Researcher: The target is a dinitrogenase iron-molybdenum cofactor biosynthesis domain-containing protein from Bacteroidia, possibly just one domain of it.

Target: MKVAIPSDDRVTITQRTGQSKGFMVYEVENNSVIYAEYRVNTQKEHDETEEHSHAQIIELLNDVDILLVAAIGKYMKKDIEQSNLKFQLVQGEKSLTQIIDNFIKSH

Starting nanobody, numbered sequentially: EVQLVESGGGLVQPGGSLRLSCAASGGTFSDAVMGWFRQAPGKEREFVAAISVAGGTTAYADSVKGRFTISADNSKNTAYLQMNSLKPEDTAVYYCAKLDYRRGYDWGQGTLVTVSS

Predicted starting complex, target first:
């Protein structure tokens, strides 16, 4: 199972998922992370002041089963619902290491 | 092959300090995320702290903020956990963890910290 978490720094979760510089992607098997990588969210048609396309994020994560987020906007939620990607809100946790460990324990 | 060797555990009185070390060999240390977890007898493992070696960004569990400091020395392939103002509830086996790209987590064998009068 592949799990993604938005992060700018590979340690803490990005609060605004659509504005994240990238995503940590974890592969979870038998209660363990067996693989991880960081995927950069690059928008070549935008400068730093423009909004990111939700469609490009969904394509970047096209092999991911679930996205763990601190918050999700109405339009991004709608776009995810039209894809194979699932999402789950995480509350209070800021550390990617803590978030993925808690996810593994509950699944 | 990645190996992690923790050291620095021991018996300490409440209010005391200890410094844990985690020496890493194998793999690449400079782009790793290093972490510390702990497990008390009969309890679930809990997150303590993490650091991005390259960027220096840190995160801490709420229960240790202001008392514990994680750091890394890329030249020695070693992560550290400075533990100050220790409390009896900090008693646990402390595990070092290393997250490499393309490998997942590697774990040390643990070092025991006992905080007791």

Where does it sit?

Modeller: Across the target's strand from Ser32 to Tyr38, the helix from Thr97 to Lys105, and the loop around Arg10. CDR3 follows the strand, and CDR2 meets the loop. Framework Phe37 and Phe47 rest on the helix, while framework Arg45 forms a salt bridge with target Asp101. Every structure and every gain, loss or tie here is computed rather than measured.

Researcher: Each round mutates the reference, the best design so far. What does G104F do in CDR3?

Modeller: The variant is expected to be a weaker binder. Gly104 lies lightly against target Val33 through Ala36, and with phenylalanine the nanobody has no reliable placement. There may be no room for a ring so near the strand.

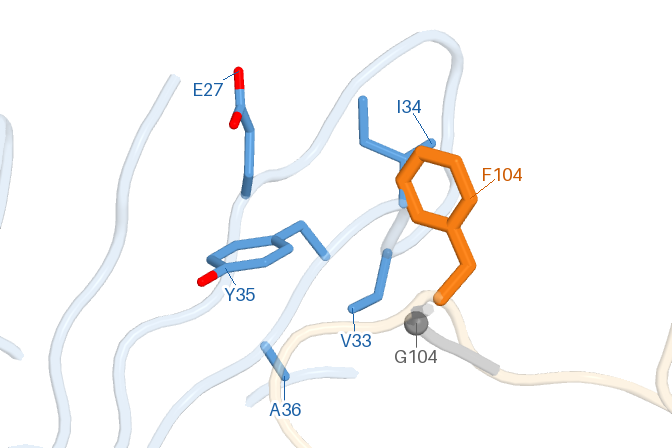
G104F laid onto the earlier pose, with the old residue gray, the new orange, and target residues including Val33 through Ala36 blue. Here and below, any dashes link polar atoms that lie close in one sampled model; the description keeps to bonds found in a majority of the models.

Researcher: And A54Y in CDR2?

Modeller: Predicted binding is about the same. Neither alanine nor tyrosine touches the target consistently, so the ring apparently adds nothing.

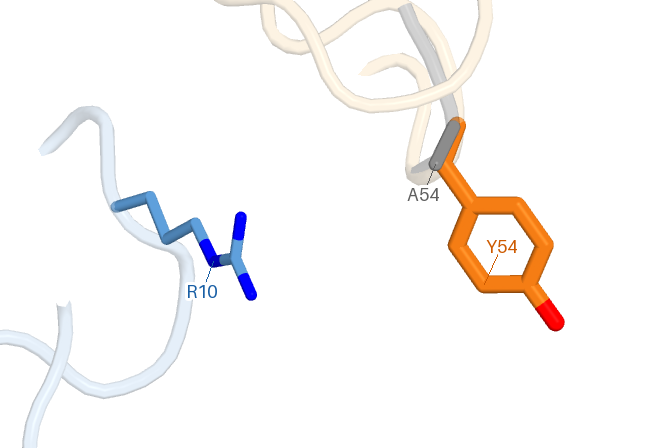
A54Y with target Arg10.

Researcher: What about Y105W in CDR3?

Modeller: This is expected to be a stronger binder, and becomes the reference. Tryptophan keeps tyrosine's backbone hydrogen bond and packing with target Val33, and also reaches target Thr97. Its larger ring plausibly covers more surface between strand and helix.

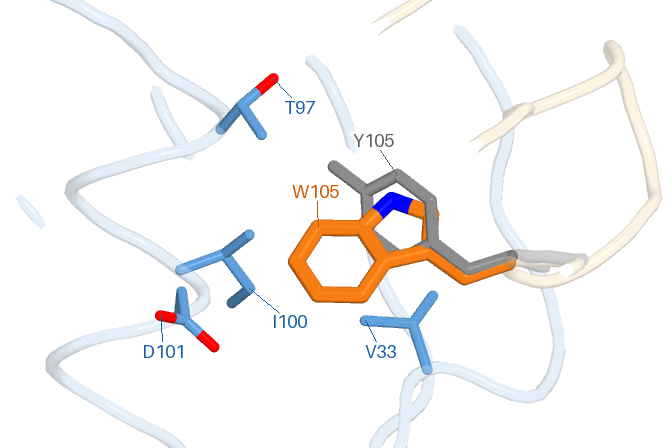
Y105W with target Val33, Thr97, Ile100 and Asp101.

Researcher: How does L99I fare, also in CDR3?

Modeller: It makes little predicted difference, so leucine stays. Leu99 packs against target Ala36, whereas isoleucine only grazes Ala36 and Thr97. The nanobody's own Val33 gains contact with target Arg10, perhaps compensating.

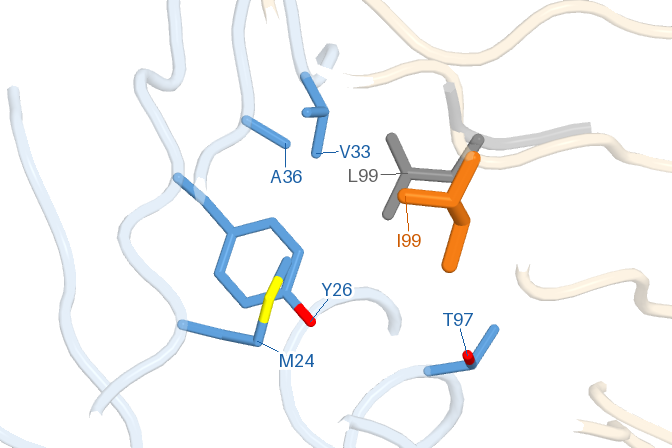
L99I with target Tyr26, Ala36 and Thr97.

Researcher: And R102L, further along that loop?

Modeller: Expect a much weaker binder. Like arginine, leucine packs on target Tyr35 and makes a backbone hydrogen bond with Ala36. However, neighbouring nanobody Arg103 loses its own backbone bond to Ala36, suggesting that leucine disturbs the loop's fit along the strand.

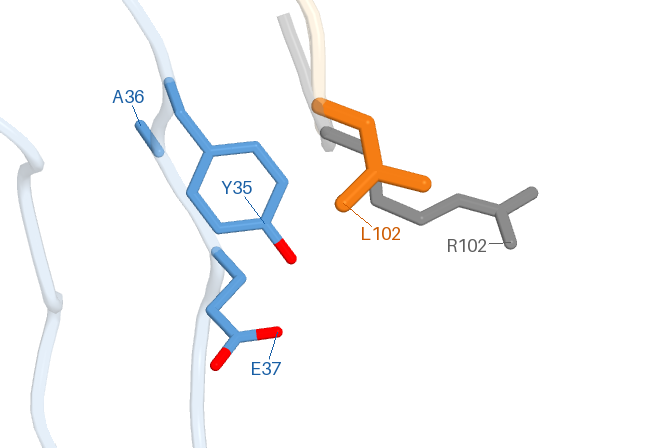
R102L with target Tyr35, Ala36 and Glu37.

Researcher: What happens with L99N, R103H and G104I together?

Modeller: That combination is expected to be a far weaker binder. In the reference, Leu99 packs on target Ala36, Arg103 bonds to its backbone, and Gly104 skims the strand. The variant has no dependable pose. Crowding at 104 would fit the phenylalanine result, but no single mutation can be blamed.

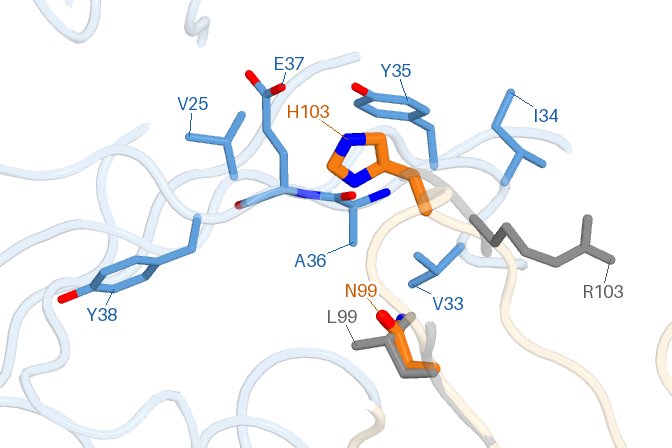
L99N and R103H laid onto the earlier pose, with target Val33 through Tyr38.

Researcher: What does D31R do in CDR1?

Modeller: A much weaker binder is expected. Asp31 only brushes target Arg10, yet with arginine the complex can't be placed with confidence. Swapping a negative charge for a positive one near Arg10 may cause repulsion.

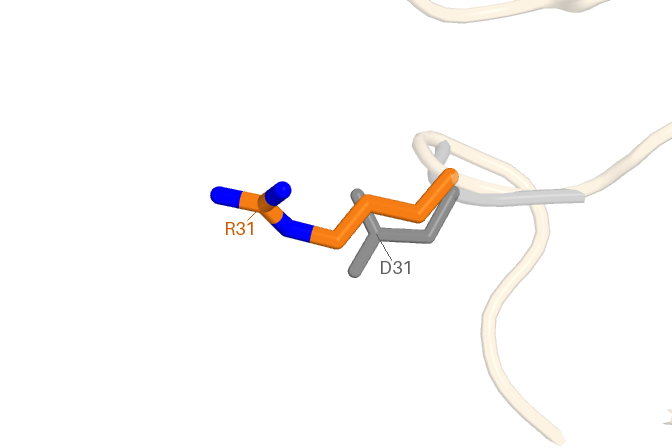
D31R laid onto the earlier pose, with no target residue close enough to draw.

Researcher: Back in CDR2, what about A54E?

Modeller: It is expected to be a stronger binder and is carried forward. Glutamate, like alanine, makes no consistent contact. Elsewhere, nanobody Glu44 meets target Lys105, and Trp105 trades target Thr97 for Ile104. These shifts don't clearly explain the gain, though longer-range attraction to target Arg10 could contribute.

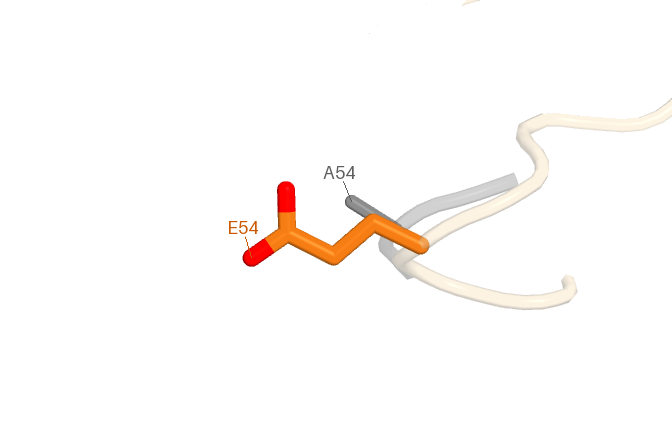
A54E, with no target residue close enough to draw.

Researcher: And Y101F in CDR3?

Modeller: Predicted binding hardly changes, so tyrosine stays. Phenylalanine loses tyrosine's hydrogen bond and packing with target Arg10 but still rests on Glu37 and Tyr38. Nanobody Trp105 moves from target Ile104 back to Thr97. The ring seems to matter more than the hydroxyl.

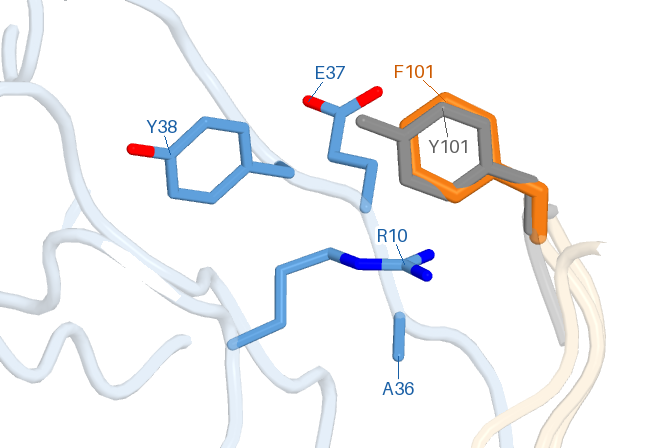
Y101F with target Arg10, Glu37 and Tyr38.

Researcher: What does the reversal W105Y give?

Modeller: The result is expected to be a weaker binder. Here tryptophan packs on target Val33, Ile100, Asp101 and Ile104, and bonds to Val33's backbone. Tyrosine keeps only the Val33 packing, and nanobody Glu44 leaves target Lys105. Nanobody Arg102 gains a hydrogen bond to target Tyr35 and a salt bridge with Glu37, apparently too little to compensate.

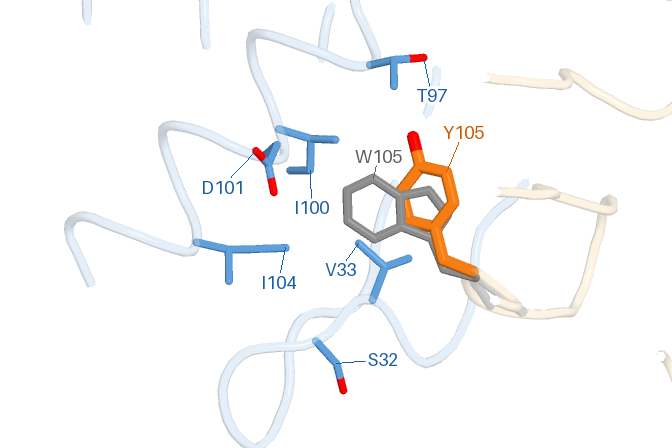
W105Y with target Val33, Ile100, Asp101 and Ile104.

Researcher: How about R103A?

Modeller: It should be a comparable binder, and the reference stands. Alanine keeps the backbone bond to target Ala36, so arginine's side chain looks dispensable. Nanobody Arg102 leaves target Tyr35, and Trp105 exchanges target Asp101 and Ile104 for Thr97, at no evident net cost.

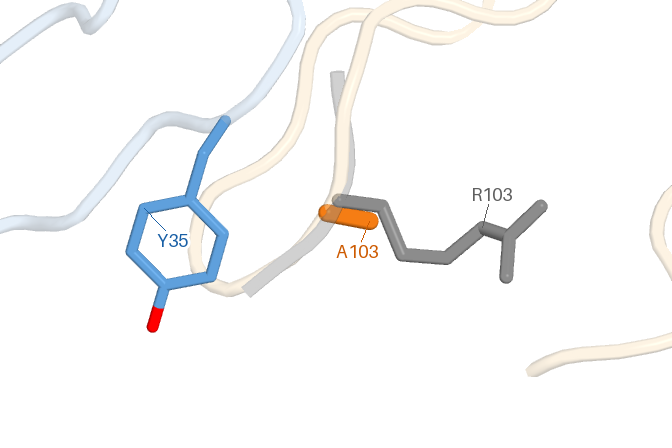
R103A with target Tyr35.

Researcher: And R102G?

Modeller: This one is expected to be a stronger binder, making it the new reference. Glycine gives up arginine's packing on target Tyr35 but retains the backbone bond to Ala36. Since leucine also packs there yet fares badly, backbone fit probably counts for more, and glycine's flexibility may ease it.

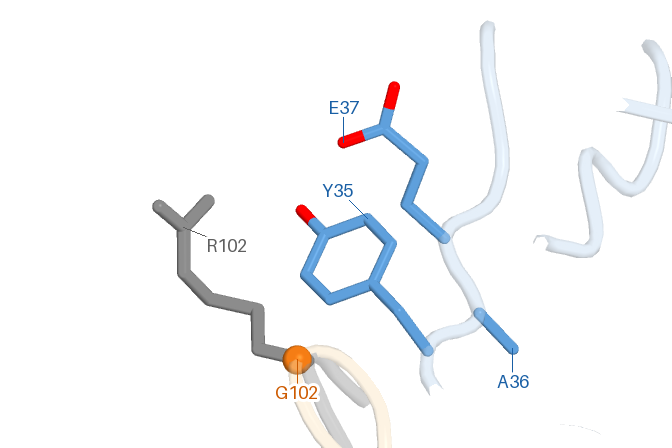
R102G with target Tyr35, Ala36 and Glu37.

Researcher: What about S52D in CDR2?

Modeller: A weaker binder is expected. Serine lightly touches target Asp9 and Val11, while aspartate forms a salt bridge with Arg10. That contact doesn't explain the loss. In this setting, shedding water or approaching target Asp9 may cost more than the bridge returns.

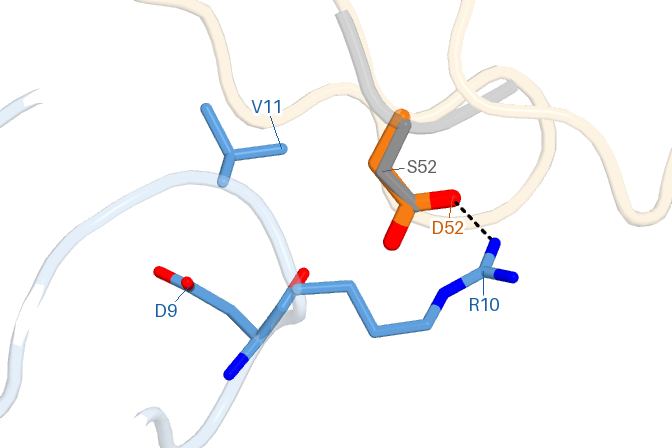
S52D with target Asp9, Arg10 and Val11.

Researcher: What does Y101R do?

Modeller: It is expected to be a far weaker binder. Tyrosine hydrogen-bonds to target Arg10 and packs on Arg10, Met24, Glu37 and Tyr38, whereas arginine merely grazes Ala36. Framework Arg45 also loses its hydrogen bond to target Asn31's backbone and its packing on Asp101. A flexible positive side chain probably suits this spot beside Arg10 less than either aromatic ring.

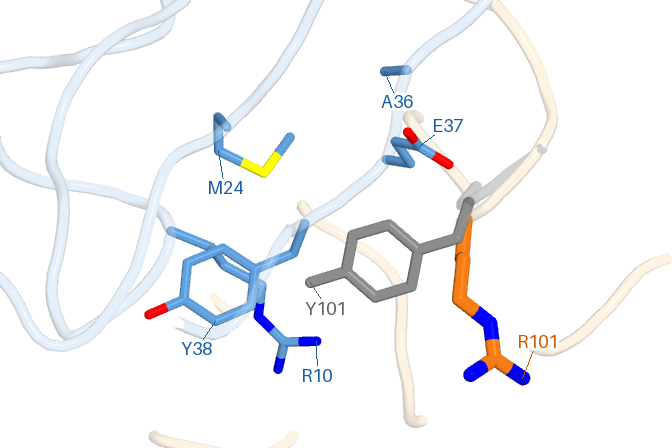
Y101R with target Arg10, Met24, Glu37 and Tyr38.

Researcher: And R103Y?

Modeller: Expect a weaker binder. The backbone bond to target Ala36 survives, but nanobody Leu99 shifts from Ala36 to target Thr97, and Arg45 loses its bond to target Asn31. Given that alanine is tolerated, the bulky ring may be nudging the loop out of place.

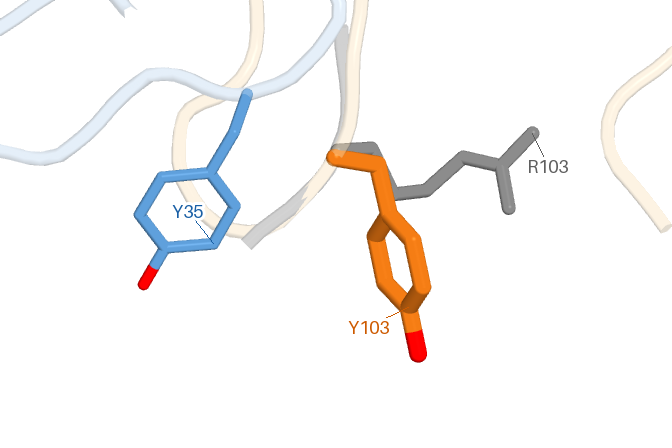
R103Y with target Tyr35.

Researcher: What about S52D, G55L and D100E together?

Modeller: The trio is expected to be a stronger binder and becomes the reference. In CDR2, Asp52 replaces serine's light contacts with packing and a salt bridge to target Arg10. Leu55 also packs on Arg10, where glycine made no regular contact. In CDR3, Glu100 loses aspartate's faint touch on target Ala36.

Nanobody Glu54 now forms a salt bridge with Arg10 too, Thr57 bonds to target Asp9's backbone, and Ala59 meets target Val11. Nanobody Glu44 and Arg45 lose some contacts. Enclosing Arg10 plausibly helps, but S52D alone is unfavourable, so the credit belongs to the combination.

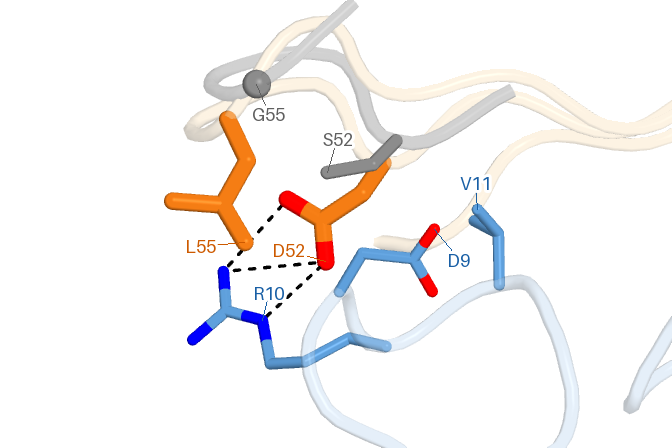
S52D and G55L with target Asp9, Arg10 and Val11.

Researcher: Which design is best overall?

Modeller: That one, carrying S52D, A54E, G55L, D100E, R102G and Y105W. It is expected to be a much stronger binder than the start, with a confidently modelled interface.

Final nanobody: EVQLVESGGGLVQPGGSLRLSCAASGGTFSDAVMGWFRQAPGKEREFVAAIDVELGTTAYADSVKGRFTISADNSKNTAYLQMNSLKPEDTAVYYCAKLEYGRGWDWGQGTLVTVSS

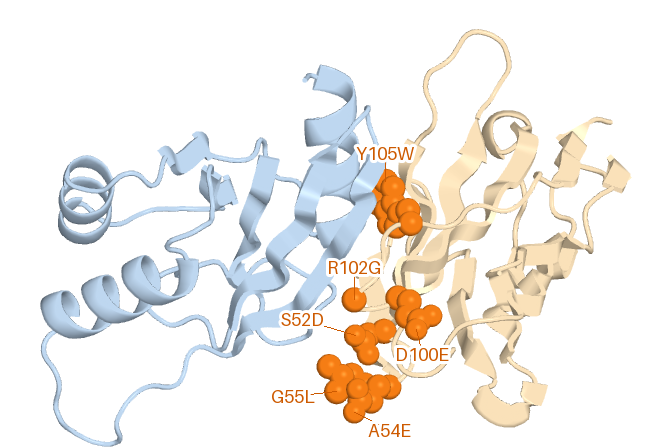
The final complex, with the target pale blue, the nanobody pale orange and the changed side chains as orange spheres.

Researcher: So what does this target want from a binder?

Modeller: Along its strand, the predictions favor backbone pairing, with nanobody residues 102 to 105 bonding to target Ala36, Ile34 and Val33. They prefer glycine at 102 and 104, arginine or alanine at 103, and leucine or isoleucine at 99. Tryptophan at 105 spans strand and helix, while framework Phe37, Phe47 and Arg45, never mutated here, hold the helix.

Around target Arg10, they favor an aromatic ring at nanobody 101 and glutamate at 54, with Asp52 only alongside Leu55 and Glu100. They disfavor arginine at nanobody 31 or 101, leucine at 102, and bulky rings at 103 or 104. An extra salt bridge alone doesn't guarantee better predicted binding.